Student: Which surface of the target, arsenate reductase (glutathione/glutaredoxin) from Yarrowia, does this antibody Fv cover?

Target: MMTTAISPTTLRTWMDGAKRVCVVDVRDDDYNQGGHIRGAVNFPSANFTKSFEDLVETSASAEAVVFHCQFSQVRGPQCARYYESKIKALDSFKGQEVCVLSGGFNSWYDEFACTKYIER

Starting design: VH: QVQLQQSGAELARPGASVKLSCKASGYTFTDYDINWVKQRTGQGLEWIGEIIISMDFAYYNEKFKGKATLTADKSSSTAYMQLSSLTSEDSAVYFCTRVSLDTDRNTYSLEYWGQGTLVTVSA VL: QAVVTQESALTTSPGETVTLTCRSSTGAVTIAHYPNWVQEKPDHLFTGLIGGTSTRVPGVPARFSGSLIGDKAALTITGAQTEDEAIYFCALVYSAEFVFGGGTKLTVL

Computed backbone of the complex, before any changes:
């Protein structure tokens, strides 16, 4: 379909369940300020197009790929659209959900600070 | 205030190319994407494609692959669309419009539009 | 290829409430299609009204509201005004691409 915004609660539910989820943190110099989402991989937005092939390899088995930056207003959505446009020609990625975490890491931190859902 | 100022009307012969411009002001150019839309006289709208300015990356409606080429110049805050191998079917008004995905508002919005550029291809 | 379908024309009167609809050939319209409503006035003056189901573009009058009704996206004008006479396009997002409906010509008499 297309890039879909999801809540921190929805992502947490996916992470605790059977759904294979790849969380892609596209923060740059601000990466890991306050930590990062448990199990997230960092593909900085500044070099995202150069790192795309590595991300394809990392996300190949995922049922959903969730992009975010600090607030998910600019970098997260842009990287998600780039990814979605590039993978839609790939048969092995058919049906993969491409999502953006609403509110970015800021909203995640507000919900899950001091829990196992944040790593340092 | 957000403005998208498009270049003036084009008169071209079949087989020629034209390059249309869309100068943005009133916002941070790289924070938003520019989409292009075609309107033939007395007909509806067709989405041509989008350029993700920050990534210098364009993708297109399949119908317009090979016809349209989207580029941008960050230093002048200007998006461009080149139409190649013109035919009478390309005679239309072409619009640029600014789009963003806003996860707080749950929007993917065609909110600001240029005034349009008329392209006339005389057969 | 998805097809987006709108009423070709509707007529209303000042002060009346009118609802325009937007149907997808692929099934029910959802929030994930990001239904957009765009107004075209003469000459080629396009203005975004709704950018995601029910979210108004800043500055758009409150008489314009967006919703999902059954399987369709809807634009409702509550208390139509003579300046609302225009062509209204719906656009739905499929795989990061917009697909426009044919437009609804609204006449306000």
């Amino acid at each position: 379909m297309m890039t879909t915004a999801i809540s921190p609660t929805t992502l947490r539910t996916w992470m605790d369940g059977a759904k294979r989820v790849c969380v892609v943190d596209v923060r740059d110099d601000d990466y890991n300020q306050g930590g990062h989402i448990r199990g997230a991989v960092n593909f900085p937005s500044a070099n995202f197009t150069k790192s795309f092939e590595d991300l394809v390899e990392t996300s190949a088995s995922a049922e959903a790929v969730v992009f975010h930056c600090q607030f998910s207003q600019v970098r997260g959505p842009q990287c998600a659209r780039y990814y979605e446009s590039k993978i839609k020609a790939l048969d092995s990625f058919k049906g993969q959900e491409v999502c953006v975490l609403s509110g970015g890491f800021n909203s995640w931190y507000d919900e899950f600070a001091c829990t196992k859902y944040i790593e340092r | 205030q957000v403005q998208l100022q498009q270049s003036g009307a084009e008169l071209a012969r079949p087989g020629a190319s034209v390059k249309l411009s869309c100068k943005a002001s009133g916002y941070t150019f790289t924070d938003y994407d520019i989409n292009w839309v075609k309107q033939r006289t007395g007909q509806g709208l067709e989405w041509i494609g989008e350029i993700i300015i920050s990534m210098d990356f364009a993708y297109y409606n399949e119908k317009f692959k090979g016809k349209a080429t989207l580029t941008a110049d960050k230093s002048s805050s200007t998006a461009y669309m080149q139409l190649s191998s013109l035919t009478s079917e390309d005679s239309a008004v072409y619009f640029c419009t600014r789009v963003s995905l806003d996860t707080d508002r749950n929007t993917y919005s065609l909110e600001y539009w240029g005034q349009g550029t008329l392209v006339t291809v005389s057969a | 290829q998805a097809v987006v379908t709108q009423e070709s024309a509707l007529t209303t009167s000042p002060g009346e409430t009118v609802t325009l609809t937007c149907r997808s050939s692929t099934g029910a319209v959802t929030i994930a299609h990001y239904p957009n409503w765009v107004q075209e006035k003469p000459d080629h003056l396009f203005t975004g009204l709704i950018g995601g189901t029910s979210t108004r573009v800043p500055g758009v009058p409150a008489r314009f509201s967006g919703s999902l009704i059954g399987d369709k996206a809807a634009l409702t004008i509550t208390g139509a005004q003579t300046e609302d006479e225009a062509i209204y396009f719906c656009a739905l997002v499929y795989s990061a691409e917009f697909v426009f409906g044919g437009g609804t010509k609204l006449t306000v008499l």

Tutor: It covers the N-terminal segment M1 to A5, the loop S72 to V74, the helix from P77 to K88, and nearby F48, T49, V100 and S102. Target residues have no prefix, while H: and L: mark the binder's heavy and light chains, each numbered sequentially. All structures and outcomes here are computed predictions, with nothing measured.

Student: With the start as our working design, what does H:F57->G/H:S100->L/L:Y34->T do?

Tutor: It underperforms badly in silico, and no reliable pose emerges. H:F57 originally lies against Y82, S85 and K86, and L:Y34 against M2, while H:S100 has no lasting contact. Removing the rings may cost important packing, but the changes cannot be judged separately.

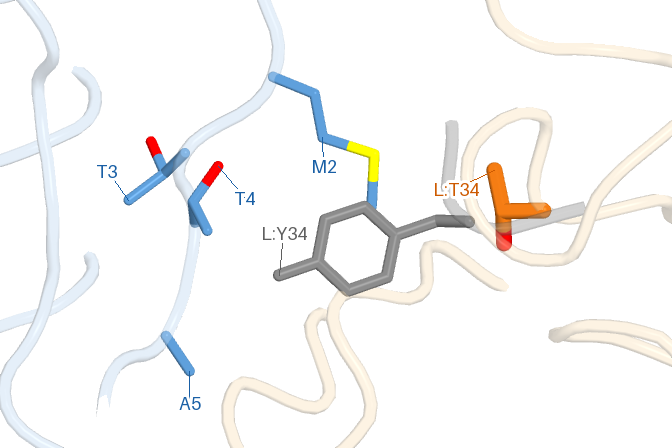
L:Y34->T beside M2, T3, T4 and A5, with the old side chain gray, the new one orange and target residues blue. Each close-up shows one of several predicted models, with close polar atoms joined by dashes; the text follows the consensus of the predictions, so the two can differ.

Student: What about H:D33->Y/L:S95->I?

Tutor: This variant is far less likely to bind, by the model. It gives up the aspartate that pairs with R81 and hydrogen-bonds to Q78, and the serine that bonds to M1's backbone. Without a dependable pose, the new residues' roles are unknown.

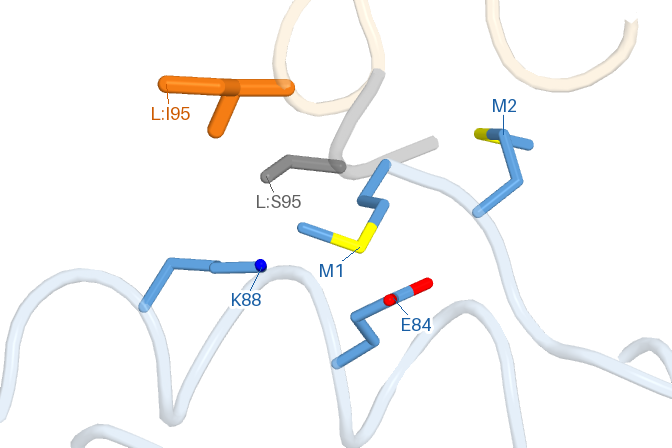
L:S95->I near M1, M2, E84 and K88.

Student: And H:D33->Q/L:S95->A, at the same positions?

Tutor: It performs about the same, so the working design stays. Neutral H:Q33 only grazes R81, and L:A95 bonds to K88 through its backbone. New hydrogen bonds to R81 from H:Y108 and the L:A96 backbone may offset the lost salt bridge.

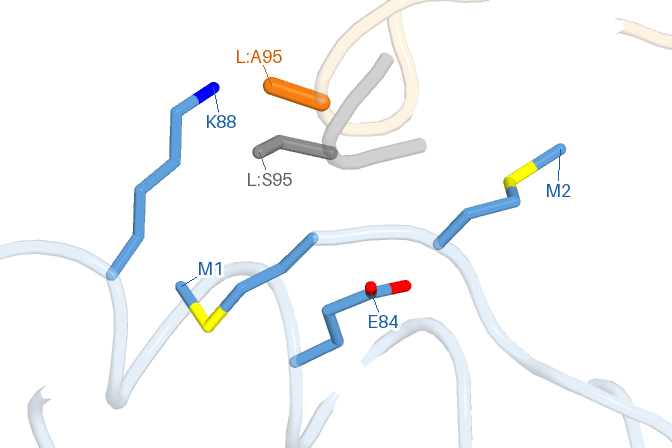
L:S95->A with M1, M2, E84 and K88.

Student: How does H:I52->M/L:Y34->V fare?

Tutor: Predicted binding hardly moves, and neither change is kept. H:M52 retains Q78 and Y82 but leaves R81. L:V34 still meets M2 without bonding to T3's backbone, which suggests that bond is dispensable here.

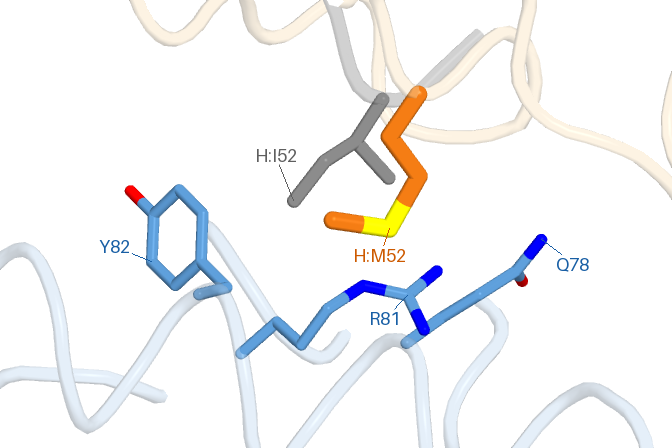
H:I52->M beside Q78, R81 and Y82.

Student: What happens with H:L101->F alone?

Tutor: It outperforms the start by a wide margin in silico and becomes the working design. In CDR-H3, leucine reaches only P77, whereas phenylalanine also lies against T3, T4 and A5. H:N106 gains contact with T4 and A5 too. The broad ring plausibly bridges the target's N-terminal segment and helix, outweighing the loss of H:D33's bonds to Q78 and R81.

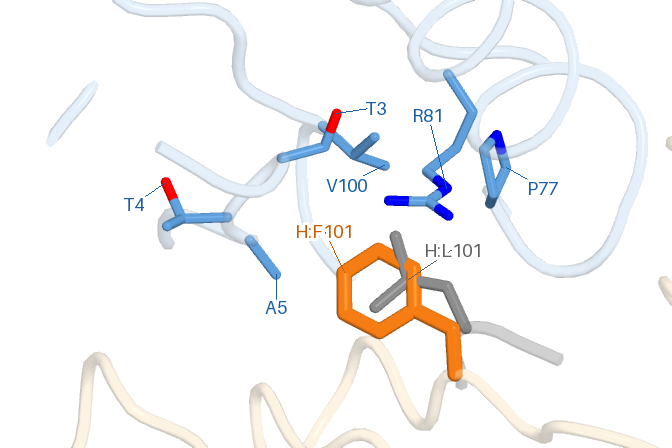
H:L101->F among T3, T4, A5 and P77.

Student: What comes of H:D104->S/L:Y34->G?

Tutor: It underperforms the working design in silico. H:D104's hydrogen bond to S102 and L:Y34's packing against M2 both fade to glancing contacts. H:F101 also loses T4 and A5, so the hold on the N-terminal segment seems to loosen.

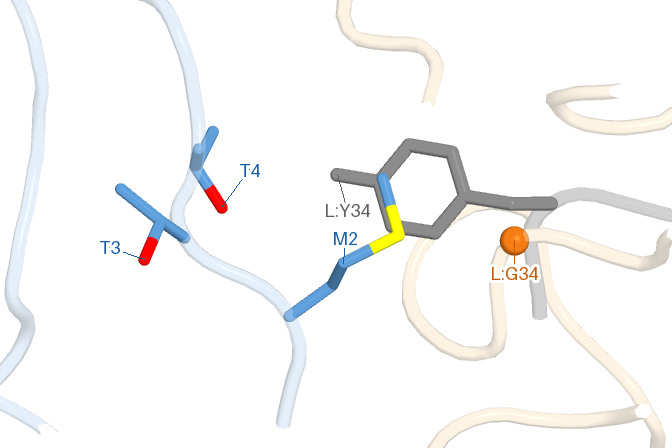
L:Y34->G near M2, T3 and T4.

Student: And H:F57->H/H:Y59->L/H:F101->H?

Tutor: By the model, binding is much less likely. H:H57 keeps its helix contacts and adds a hydrogen bond to S85, which H:L59 still touches. H:H101 keeps P77 and bonds to R81 but abandons T3, T4 and A5, while H:E50 loses its salt bridge to R81. The new polar bonds apparently cannot repay those losses.

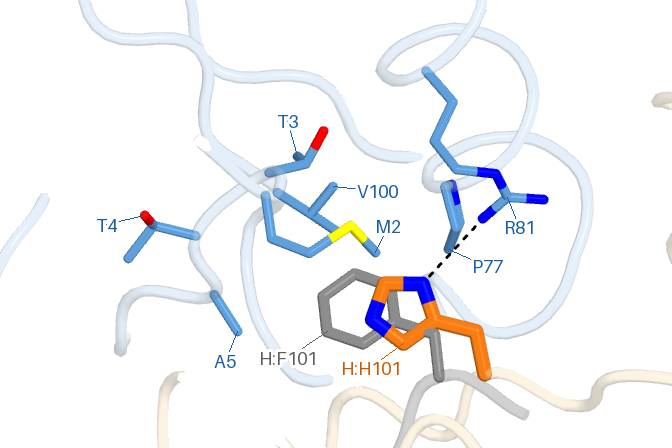
H:F101->H with T3, T4, A5, P77 and R81.

Student: What does H:E50->D/H:Y59->L do?

Tutor: It comes out level and is not adopted. In CDR-H2, the shorter H:D50 no longer reaches R81, and H:L59 merely brushes S85. H:D33 pairs with R81 instead, so one acid may stand in for another.

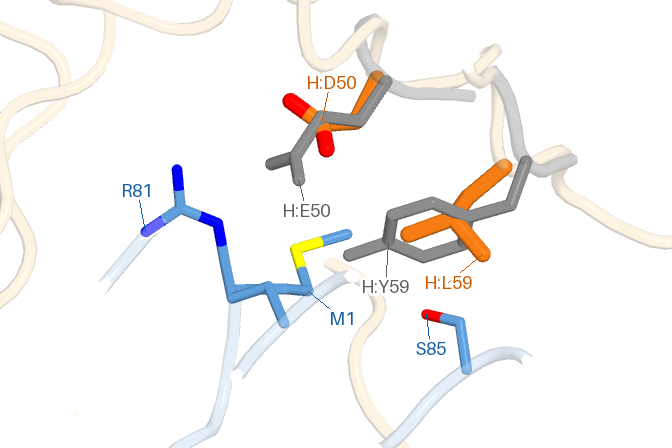
H:E50->D/H:Y59->L near M1, R81 and S85.

Student: How about H:F101->Q/L:Y34->M/L:S95->W?

Tutor: It is about as likely to bind, by the model, so the working design stands. The pose differs, however. H:Q101 meets R75, L:M34 meets V74, and L:W95 covers A5, P77 and V100. Tryptophan thus occupies part of H:F101's former patch, hinting that this surface suits an aromatic ring.

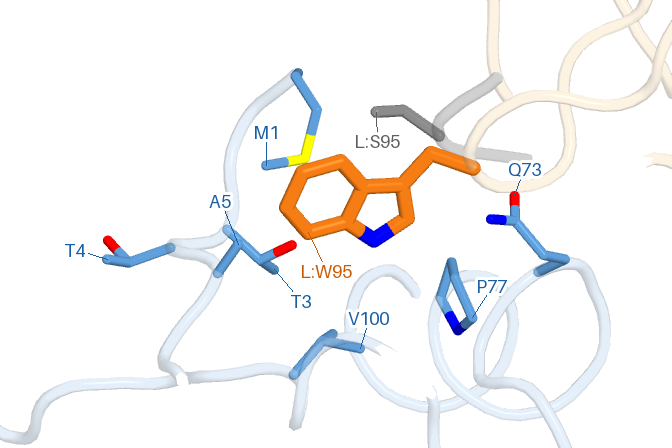
L:S95->W near A5, Q73, P77 and V100, with the old binder overlaid on the new pose.

Student: What follows from H:F57->R/L:Y34->F/L:A96->M?

Tutor: This variant underperforms severely in silico. The binder sits differently, with H:R57 at A89 and L90, and L:F34 at Q78 instead of M2. L:M96 takes over Y82 and S85 from H:F57. Losing that ring may matter, but the rearrangement obscures which change is responsible.

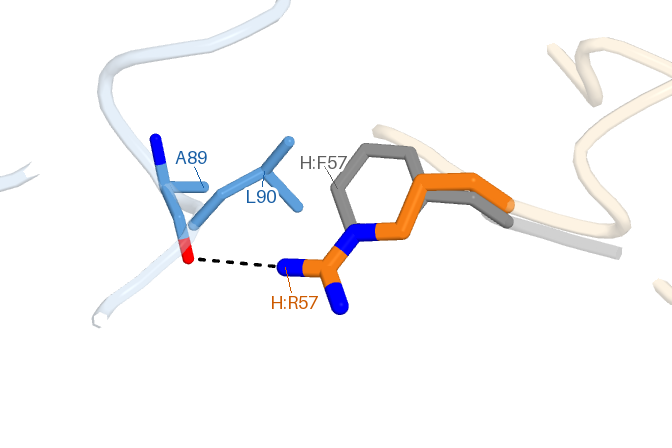
H:F57->R beside A89 and L90, with the old binder overlaid on the new pose.

Student: And H:F101->L/L:Y34->A?

Tutor: The model makes it less likely to bind. Leucine again reaches only P77, and H:N106 stops resting against T4 and A5, while L:A34 still contacts M2. This fits the earlier advantage of phenylalanine, though the alanine may contribute.

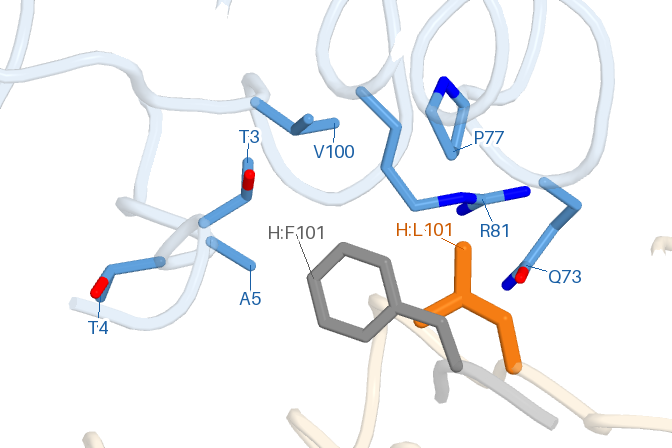
H:F101->L among T3, T4, A5 and P77.

Student: What about H:N106->E by itself?

Tutor: The outcome is essentially unchanged, and asparagine stays. Glutamate gives up the contacts with T4 and A5, finds no lasting partner, and the pose shifts. The contacts don't explain why this costs nothing.

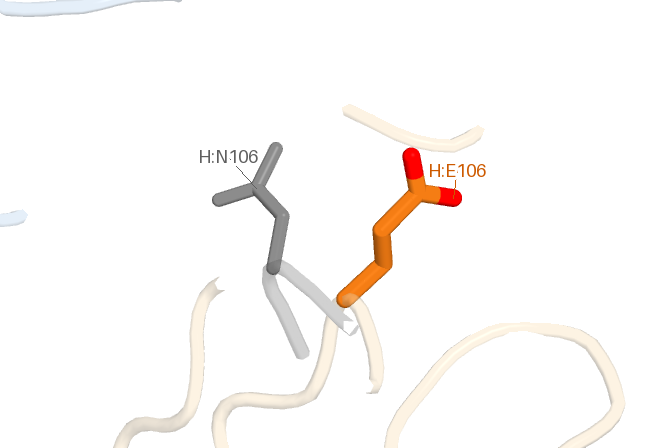
H:N106->E, with the old binder overlaid on the new pose and no target residue near enough to draw.

Student: How does H:D33->F/L:S95->D turn out?

Tutor: It outperforms the working design in silico, and both changes carry forward. In CDR-H1, H:D33 by now only skims Q78, whereas phenylalanine rests against Q78 and R81. L:D95 keeps the backbone bond to K88. A ring can lie along glutamine and arginine side chains, and an acid may suit the nearby lysine, so either could help. Why the similar tyrosine fares so poorly, alongside L:I95 in the starting design, remains unexplained.

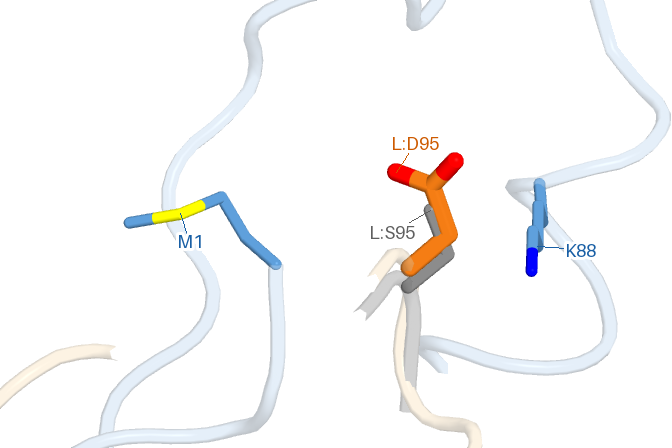
L:S95->D beside M1 and K88.

Student: What does L:F98->E do?

Tutor: It makes no real difference in silico and is left out. L:F98 has no stable target contact, and glutamate just grazes M1. H:F33, H:W47 and H:E50 gain contact with M1 while H:F101 loses T3, T4 and A5, possibly an even trade.

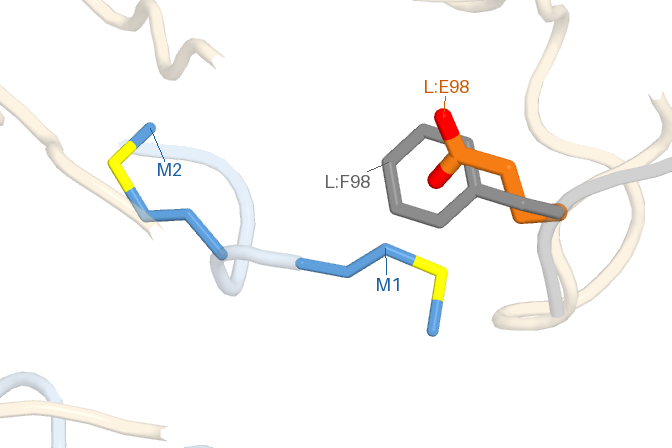
L:F98->E near M1 and M2.

Student: And H:Y108->F/L:A32->R/L:A96->G?

Tutor: This variant is more likely to bind, by the model, and becomes the working design. H:F108 loses tyrosine's bond to the T3 backbone but nestles against T3 and R81 as well as M2. L:R32 reaches T4 and bonds to M2's backbone, where alanine has no steady contact. L:G96 replaces faint contacts with backbone hydrogen bonds to M1 and R81, perhaps because glycine lets CDR-L3 approach closely. No single change can take the credit.

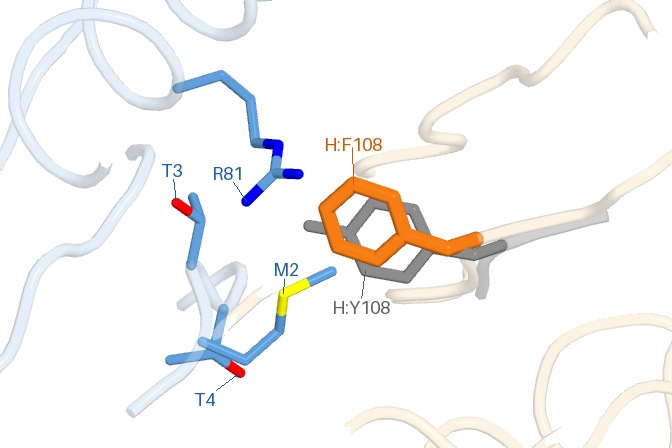
H:Y108->F among M2, T3, T4 and R81.

Student: Which design is best overall?

Tutor: That one, carrying H:D33->F/H:L101->F/H:Y108->F/L:A32->R/L:S95->D/L:A96->G. It far outperforms the start in silico, with a confidently predicted interface.

Final design: VH: QVQLQQSGAELARPGASVKLSCKASGYTFTDYFINWVKQRTGQGLEWIGEIIISMDFAYYNEKFKGKATLTADKSSSTAYMQLSSLTSEDSAVYFCTRVSFDTDRNTFSLEYWGQGTLVTVSA VL: QAVVTQESALTTSPGETVTLTCRSSTGAVTIRHYPNWVQEKPDHLFTGLIGGTSTRVPGVPARFSGSLIGDKAALTITGAQTEDEAIYFCALVYDGEFVFGGGTKLTVL

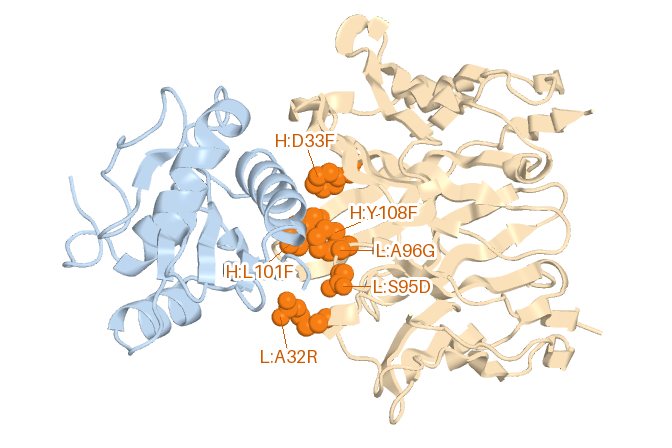
The whole final complex, with the target pale blue, the binder pale orange and side chains that differ from the start as orange spheres.

Student: So what does this target want from a binder?

Tutor: The predictions favor aromatic packing that joins the N-terminal segment to the helix. H:F101, over T3, T4, A5 and P77, is the clearest case, because its gain comes from a lone change. H:F33 and H:F108 against R81, the long basic L:R32, acidic L:D95 and tiny L:G96 are favored only as parts of combinations.

Along the helix, the modelled interface retains hydrophobic H:I52, H:M55 and H:F57 around Y82, with the acids H:E50 and L:E97 facing R81 and K88. Individual salt bridges seem replaceable.

The predictions disfavor leucine in place of H:F101 and, with less certainty since other changes accompany them, histidine there, replacing H:F57, or shrinking L:Y34 to glycine or alanine. They favor adding hydrogen bonds while that packing stays intact.